# Mutating a minibinder against phosphopantetheine adenylyltransferase

The target was phosphopantetheine adenylyltransferase from a Chloroflexota bacterium.

Target sequence: MKMVVAMYPGRFDPVTNGHLDIVDRASKIFDHLIIGIAAGDVKTNLFSAEERAELFKKSTAQYDNISVEIFDGLTIDTARNLNVNVLIRGLRAVTDFTTEFDMALMNRDMEQEIESIFFITDLGNLFLSASRVRELASYGVNVDQYVPDIVSKELTKKFNS

Starting binder sequence: MSRDLYKEIVEYLKKNGKKLERIAPVEFKDEDGRPFFVIFVYPDNEELLEKLKNVKSKKDLKKVIKEYLQ

Folding the sequences together gives this model.
């Protein structure tokens, strides 16, 4: 029987406990899960793509079916090149859905063999985003409850002078 | 709460003239009592839709995924 490979693409600047909730759920239903780190514009990210990938790897070391890949360009092209069967995304609110749904339909139109599945995160993570975490950390607010320990420490380093 | 978000999504789709058959919800509680809620975005596939309605566990969901999404 063929393996089913899912990809969870995102900026992950940095990975949060909300992202890891989705990883935990997805790791249990797919044979393999690829975390796709969108390289993006170096000037707009707090962490480099390599830093974001390393933080994600360390935060998911307990899983034996997860890999982390850095990519440029269209998510759907990377998914095709990596032989991904399913793209996954997280949802917290209807406003997330409006943008994500249109993108999912476009991706499916481009690659009809790649399906899209939305995961709804745990209630405790509904207000949690990487941008909110970065904002709190930039003001010196403790973020230990929102991110893995290693991520909290690296955020402190980024904003300490 | 997950069911409330899904209702909002359905209302959004209706209000904006989007096709409702392009989504299929799957909801159950896992072995730890934790809510598990996902939404499939797919073309019209009546067999997949029927199978998804009967999913009651992660095991069931994994079987459907392996049968239809590889």
């Amino acid at each position: 029987m063929k393996m089913v490979v899912a990809m969870y693409p995102g900026r992950f600047d940095p990975v949060t406990n909300g992202h890891l909730d989705i990883v935990d759920r997805a790791s249990k239903i797919f044979d393999h899960l690829i975390i796709g780190i969108a390289a993006g514009d170096v000037k707009t990210n707090l962490f480099s793509a390599e830093e974001r990938a390393e933080l994600f790897k360390k935060s998911t070391a307990q899983y034996d079916n997860i890999s982390v890949e850095i990519f440029d360009g269209l998510t759907i092209d990377t998914a095709r090149n990596l032989n991904v069967n399913v793209l996954i995304r997280g949802l917290r609110a209807v406003t997330d859905f409006t943008t994500e749904f249109d993108m999912a339909l476009m991706n499916r139109d481009m690659e009809q063999e790649i399906e899209s599945i939305f995961f709804i995160t745990d209630l405790g993570n509904l207000f949690l985003s990487a941008s909110r975490v970065r904002e709190l950390a930039s003001y010196g607010v403790n973020v230990d409850q929102y991110v893995p320990d290693i991520v909290s420490k690296e955020l402190t380093k980024k904003f300490n002078s | 709460m997950s069911r409330d978000l899904y209702k909002e999504i359905v209302e959004y789709l209706k209000k904006n003239g989007k096709k409702l058959e392009r989504i299929a919800p799957v909801e159950f509680k896992d072995e730890d009592g934790r809510p598990f809620f996902v939404i499939f975005v797919y073309p019209d596939n009546e067999e997949l839709l029927e199978k998804l309605k009967n999913v009651k566990s992660k095991k069931d969901l994994k079987k459907v995924i392996k049968e239809y999404l590889q």

All structures and binding outcomes described here were computed, and none was measured.

1. The first candidate changed the binder's isoleucine 39 to leucine and was predicted to stick to the target about as tightly as the starting design. Both residues, on the binder's second strand, formed a backbone hydrogen bond with target Phe118 and rested against it. The similar hydrophobic side chains seemed interchangeable, and the starting design remained the current lead.

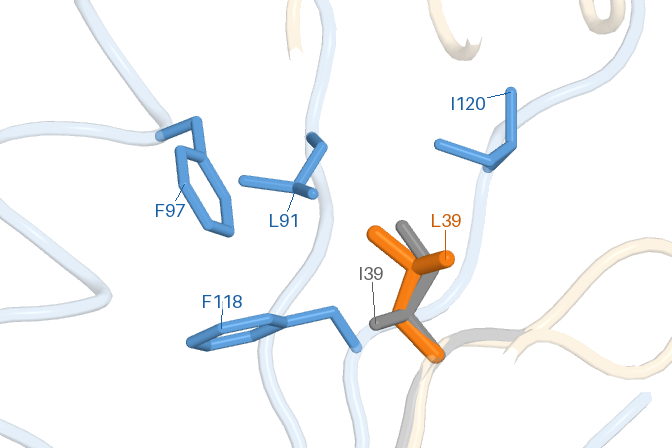
Isoleucine 39 (gray, the old side chain) to leucine (orange, the new), with target Leu91, Phe97, Phe118 and Ile120 in blue. These views use one predicted model apiece and draw its polar contacts as dashes; the description keeps to bonds found in a majority of the models.

2. With phenylalanine 36 mutated to tryptophan, the modelled interface became stronger. Either ring, also on the second strand, lay against target Arg25, Ile29 and Phe119. The broader indole may have covered this patch better, since it suits both hydrophobic neighbours and the flat charged group of arginine. This candidate became the current lead.

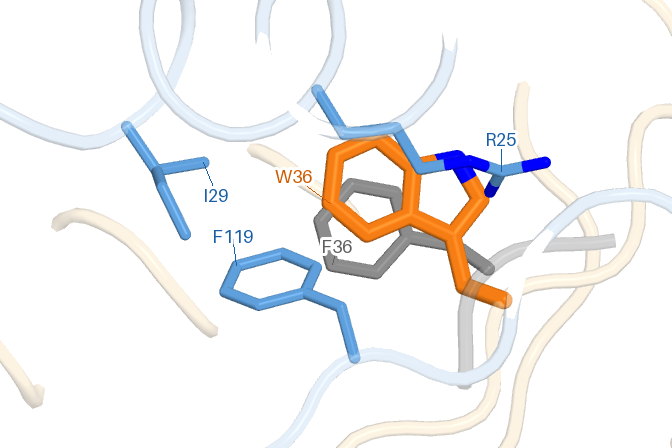
Phenylalanine 36 to tryptophan, with target Arg25, Ile29 and Phe119.

3. The proline 43 to glutamate candidate was expected to bind about as tightly as the current lead. The loop proline had only grazed target Arg108, whereas glutamate formed a salt bridge with it. Competition from water or a looser loop may have offset the new attraction, and the mutation was not kept.

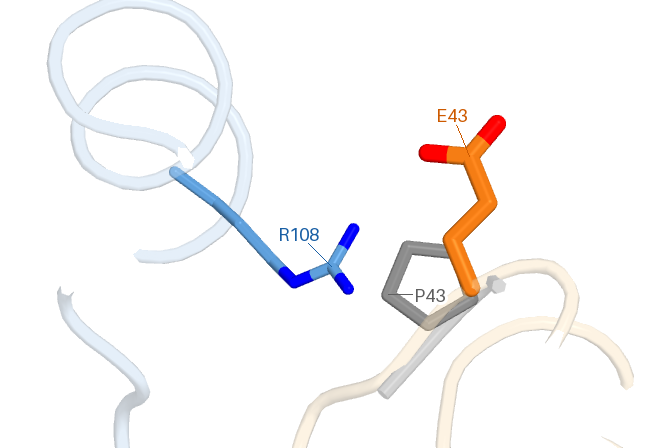
Proline 43 to glutamate, with target Arg108.

4. The model suggested that leucine 20 to lysine, together with leucine 69 to phenylalanine, enhanced recognition of the target. Loop position 20 had no lasting target contact in either form. On the third helix, Phe69 kept leucine's contacts with target Val86 and Glu115 and added Val4 and Asn85. That wider reach was a plausible cause, although neither mutation was tested alone. Both were carried forward.

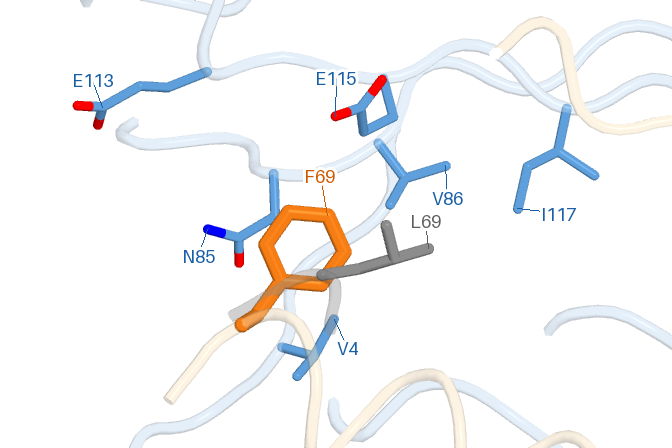
Leucine 69 to phenylalanine, with target Val4, Asn85, Val86 and Glu115.

5. Predicted engagement of the target waned when isoleucine 39 was changed to glutamine. The backbone hydrogen bond to target Phe118 survived, but some contacts elsewhere were lost, including that of binder Ile9 with target Leu91. Since leucine had been tolerated, the likely problem was a polar amide in hydrophobic surroundings. Isoleucine stayed.

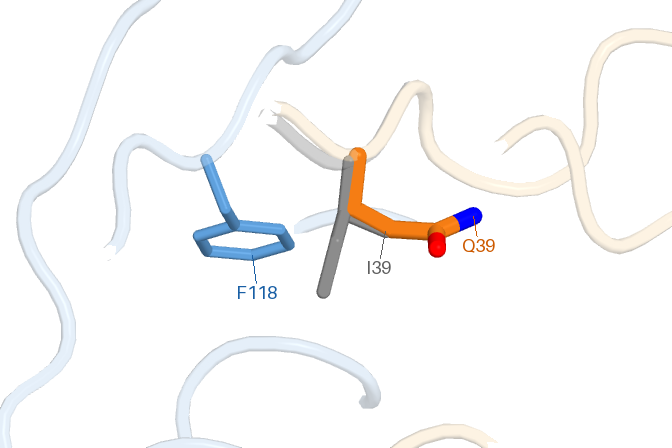
Isoleucine 39 to glutamine, with target Phe118.

6. Glutamate 8 to isoleucine with valine 38 to phenylalanine appeared to compromise computed binding severely, and the binder sat differently on the target. Position 8, on the first helix, left target Val94 and only brushed target Met1. Strand position 38 moved from target Phe119 to Phe101, Ala104, Leu105 and Phe118. The ring may have been too bulky for the original arrangement, but either mutation could have contributed. Both were discarded.

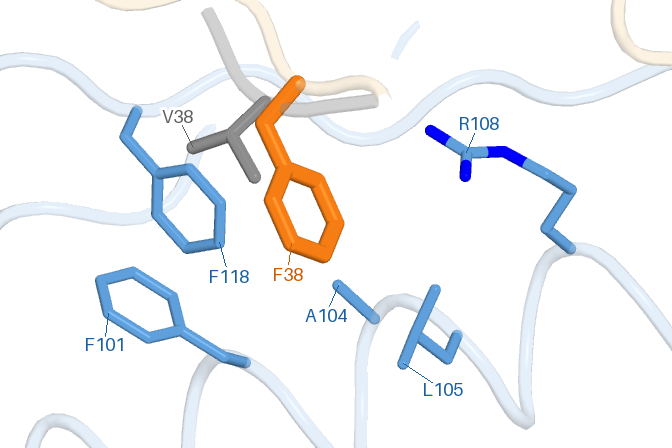
Valine 38 to phenylalanine, with the old binder laid onto the new pose beside target Phe101, Ala104, Leu105 and Phe118.

7. Put simply, tyrosine 42 to tryptophan left the binder's predicted grip much as before. This loop residue traded contact with target Arg108 for contact with Glu115, apparently an even exchange. The current lead was unchanged.

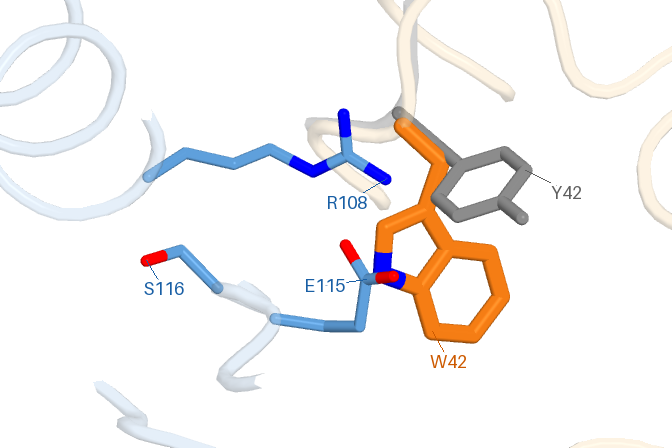
Tyrosine 42 to tryptophan, with target Arg108, Glu115 and Ser116.

8. Under arginine 22 to asparagine and tyrosine 42 to alanine, the modelled interface grew stronger. Binder Arg22 had lacked a steady partner, while Asn22 lightly touched target Phe101. In another loop, Ala42 only skimmed target Arg108 and Glu115, where tyrosine had leaned on Arg108. Binder Ile39 also reached target Ile120, but other contacts were lost, leaving the gain without a clear explanation. Both mutations entered the current lead.

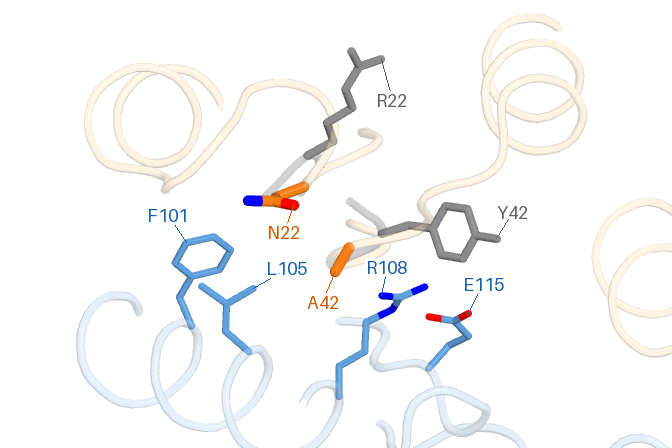
Tyrosine 42 to alanine and arginine 22 to asparagine, with target Phe101, Leu105, Arg108 and Glu115.

9. The isoleucine 9 to tyrosine candidate was predicted to bind less tightly than the current lead. From the first helix, isoleucine had nestled against target Val94 and Ile120, whereas tyrosine met Phe97 instead. A long ring with a polar tip probably fitted this hydrophobic space less well, and it was not kept.

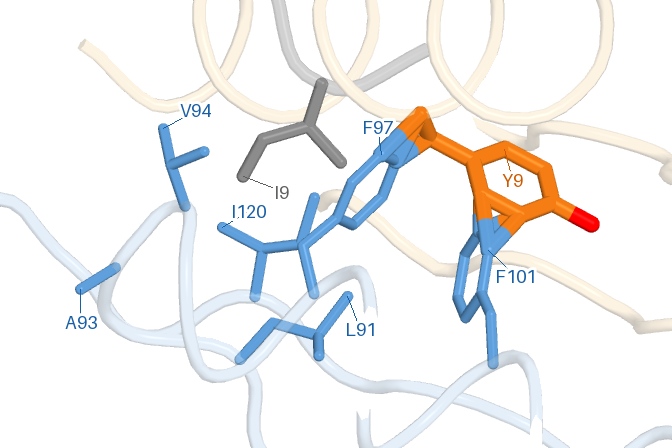
Isoleucine 9 to tyrosine, with target Val94, Phe97 and Ile120.

10. The model indicated that valine 41 to threonine hindered recognition. This second-strand position kept its backbone pairing with target Ser116 and its contacts with Phe101 and Phe118. Threonine added a hydrogen bond to the Ser116 backbone but lost close packing against that residue and target Ala104. The new bond probably did not repay the cost of taking a hydroxyl out of water. Valine stayed.

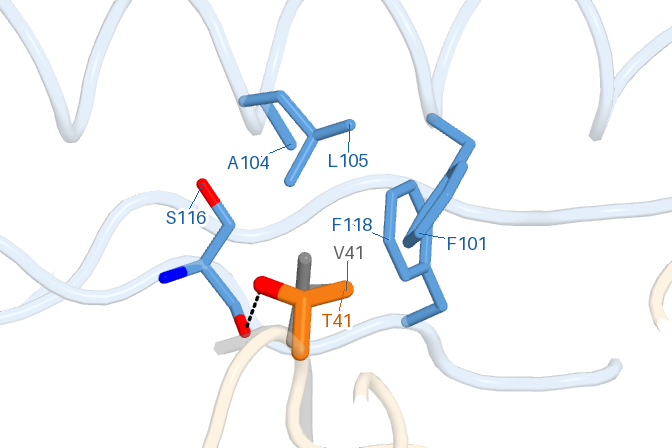
Valine 41 to threonine, with target Phe101, Ala104, Ser116 and Phe118.

11. With glutamate 8 to methionine and valine 41 to phenylalanine, predicted engagement declined. Position 8 shifted from target Val94 to Phe97. Binder Phe41 kept the backbone pairing and reached target Leu105, but binder Tyr6 and Ile9 both lost touch with target Ile120. Extra bulk may have unsettled the first helix, though the mutations' effects could not be separated. Neither was retained.

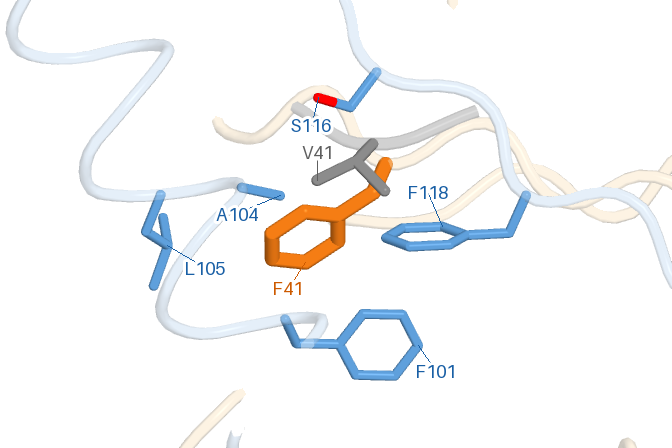
Valine 41 to phenylalanine, with target Phe101, Ala104, Leu105 and Phe118.

12. In the calculations, serine 2 to tyrosine appeared to boost binding. Serine, at the start of the first helix, had touched target Asp122. Tyrosine lay against target Ile120 and Leu123 and hydrogen bonded to the Thr121 backbone. This new anchor seemingly outweighed contacts lost by binder Tyr6 and Ile9, and the candidate became the current lead.

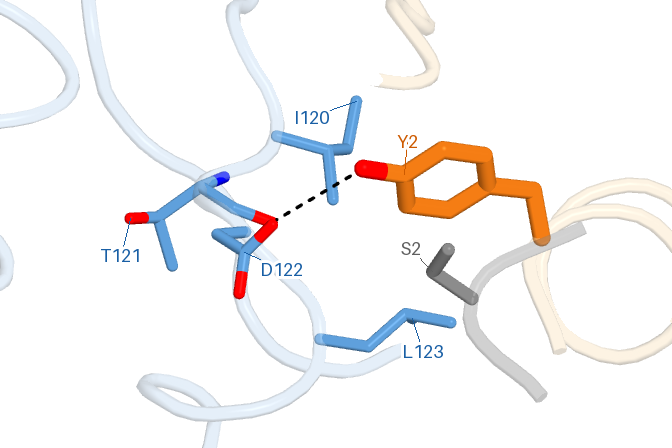
Serine 2 to tyrosine, with target Ile120, Thr121, Asp122 and Leu123.

13. Asparagine 22 to histidine made the binder stick less tightly in the model. Histidine made fuller contact with target Phe101, while the backbone of binder Val41 lost a hydrogen bond to target Arg108. That loss may have mattered, but the contacts did not settle the cause. Asparagine stayed.

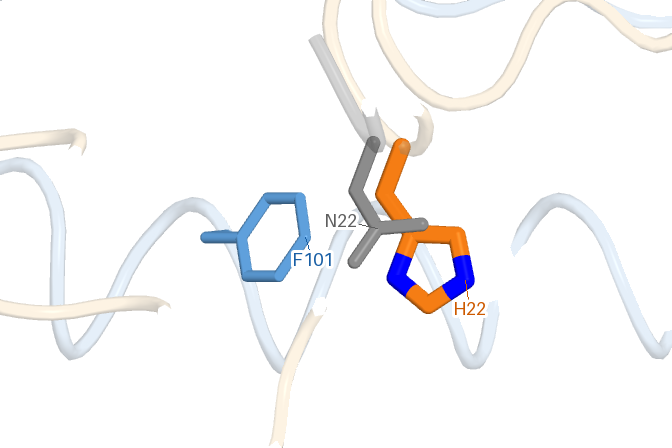
Asparagine 22 to histidine, with target Phe101.

14. Under isoleucine 23 to leucine and valine 41 to alanine, the predicted interface became weaker. Position 23, on the first strand, still met target Phe97 and Phe101. Binder Ala41 kept valine's packing partners and its pairing with target Ser116, but lost the hydrogen bond to Arg108. Alanine may have underfilled the site, although leucine could have shared the blame. Both were dropped.

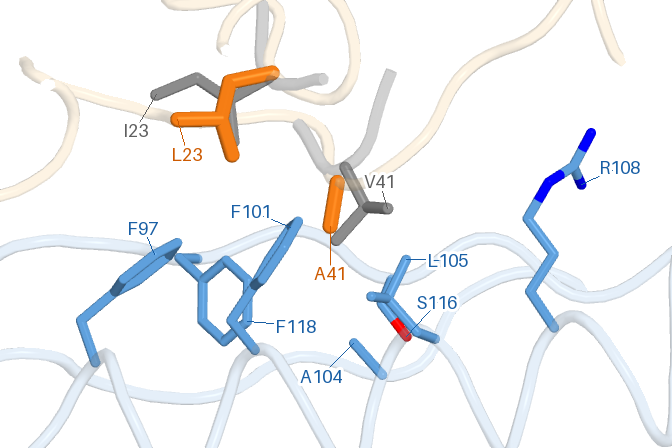
Valine 41 to alanine and isoleucine 23 to leucine, with target Phe97, Phe101, Arg108, Ser116 and Phe118.

15. The candidate combining leucine 5 to lysine with isoleucine 23 to phenylalanine was expected to bind far less tightly than the current lead. On the first helix, Leu5 had sat among target Ala93, Val94 and Ile120, whereas lysine found no stable contact. Binder Phe23 lost target Phe97 and only grazed Phe101. Either loss of hydrophobic packing could have driven the decline, and neither mutation was kept.

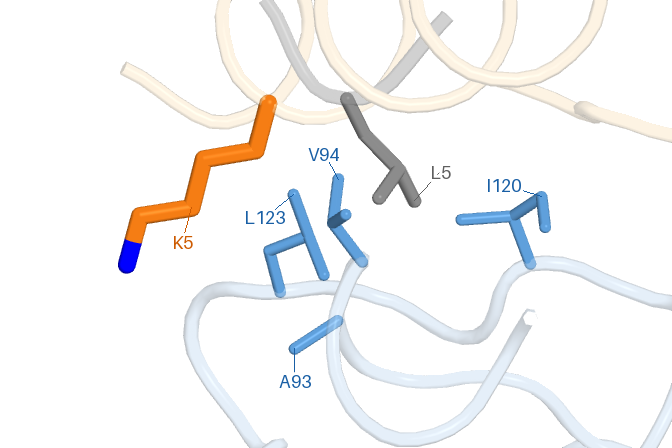
Leucine 5 to lysine, with target Ala93, Val94, Ile120 and Leu123.

16. The model suggested that proline 35 to glutamate left recognition essentially unaffected. Both residues hydrogen bonded to target Arg25 through the second strand's backbone, which probably explained why the side chain mattered little. Proline remained.

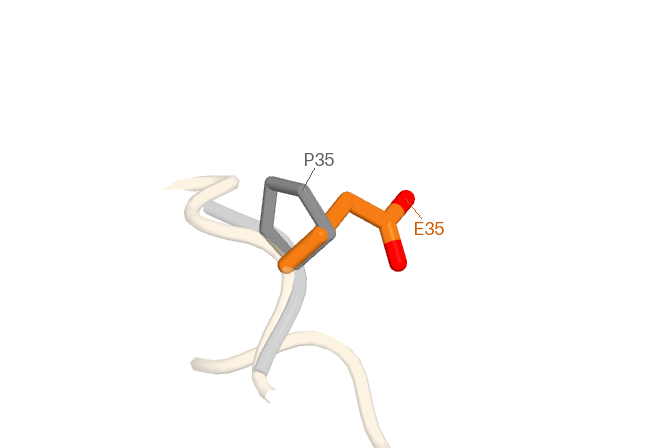
Proline 35 to glutamate, with no target residue near enough to be drawn.

17. With leucine 5 to isoleucine and arginine 34 to glycine, computed engagement fell sharply. Binder Ile5 held target Ile120 but lost Ala93 and Val94. On the second strand, Arg34 had formed salt bridges with target Asp21 and Asp24, despite the like charges of nearby Arg25 and Lys28, while glycine made no lasting contact. Lost charge pairing, a floppier strand and poorer helix packing were all possible causes. Both mutations were rejected.

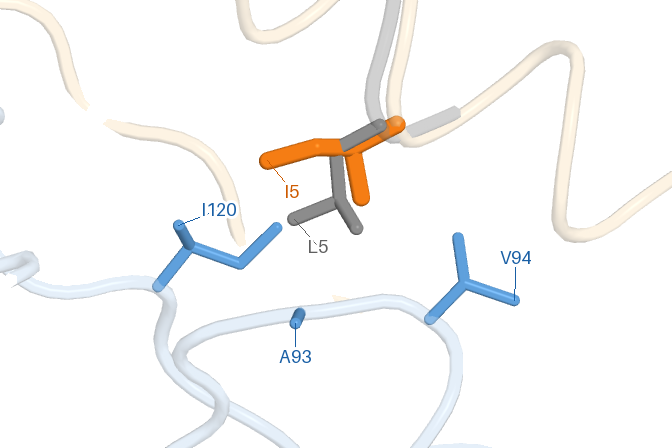
Leucine 5 to isoleucine, with target Ala93, Val94 and Ile120.

The best design overall was candidate 12, predicted to bind far better than the start and with a confidently modelled interface. It carried serine 2 to tyrosine, leucine 20 to lysine, arginine 22 to asparagine, phenylalanine 36 to tryptophan, tyrosine 42 to alanine and leucine 69 to phenylalanine.

Final binder sequence: MYRDLYKEIVEYLKKNGKKKENIAPVEFKDEDGRPWFVIFVAPDNEELLEKLKNVKSKKDLKKVIKEYFQ

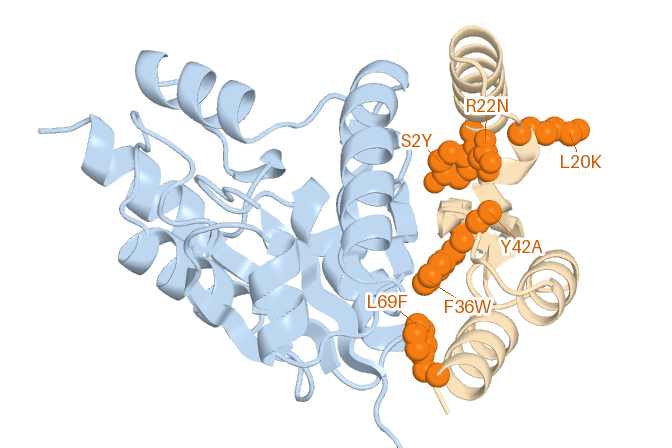
The final complex, with the target pale blue, the binder pale orange and side chains that differ from the start as orange spheres.

For this target, the predictions favored a binder strand whose positions 37, 39 and 41 paired with the backbone of target Ile120, Phe118 and Ser116. Binder position 39 accepted isoleucine or leucine, and every candidate that replaced Val41 fared worse. Alongside the strand, binder Leu5, Ile9, Tyr12, Leu13 and Ile23 covered the hydrophobic surface around target Val94, Phe97 and Phe101.

Around that core, the predictions favored large aromatic side chains: Tyr2 against target Ile120 and Leu123, Trp36 against target Arg25 and Ile29, and possibly Phe69 against target Val4 and Val86. Keeping binder Arg34 opposite target Asp21 and Asp24 also looked useful, though the evidence for it, as for Leu5, Ile23 and Phe69, came from paired mutations.

The changes to avoid were polar residues at binder positions 39 and 41, tyrosine at 9 and, less certainly, a charge at 5 or bulky rings at 23, 38 and 41. An extra salt bridge or hydrogen bond did not guarantee a gain, and the predictions generally favored preserving the hydrophobic core while extending aromatic contact at its edges.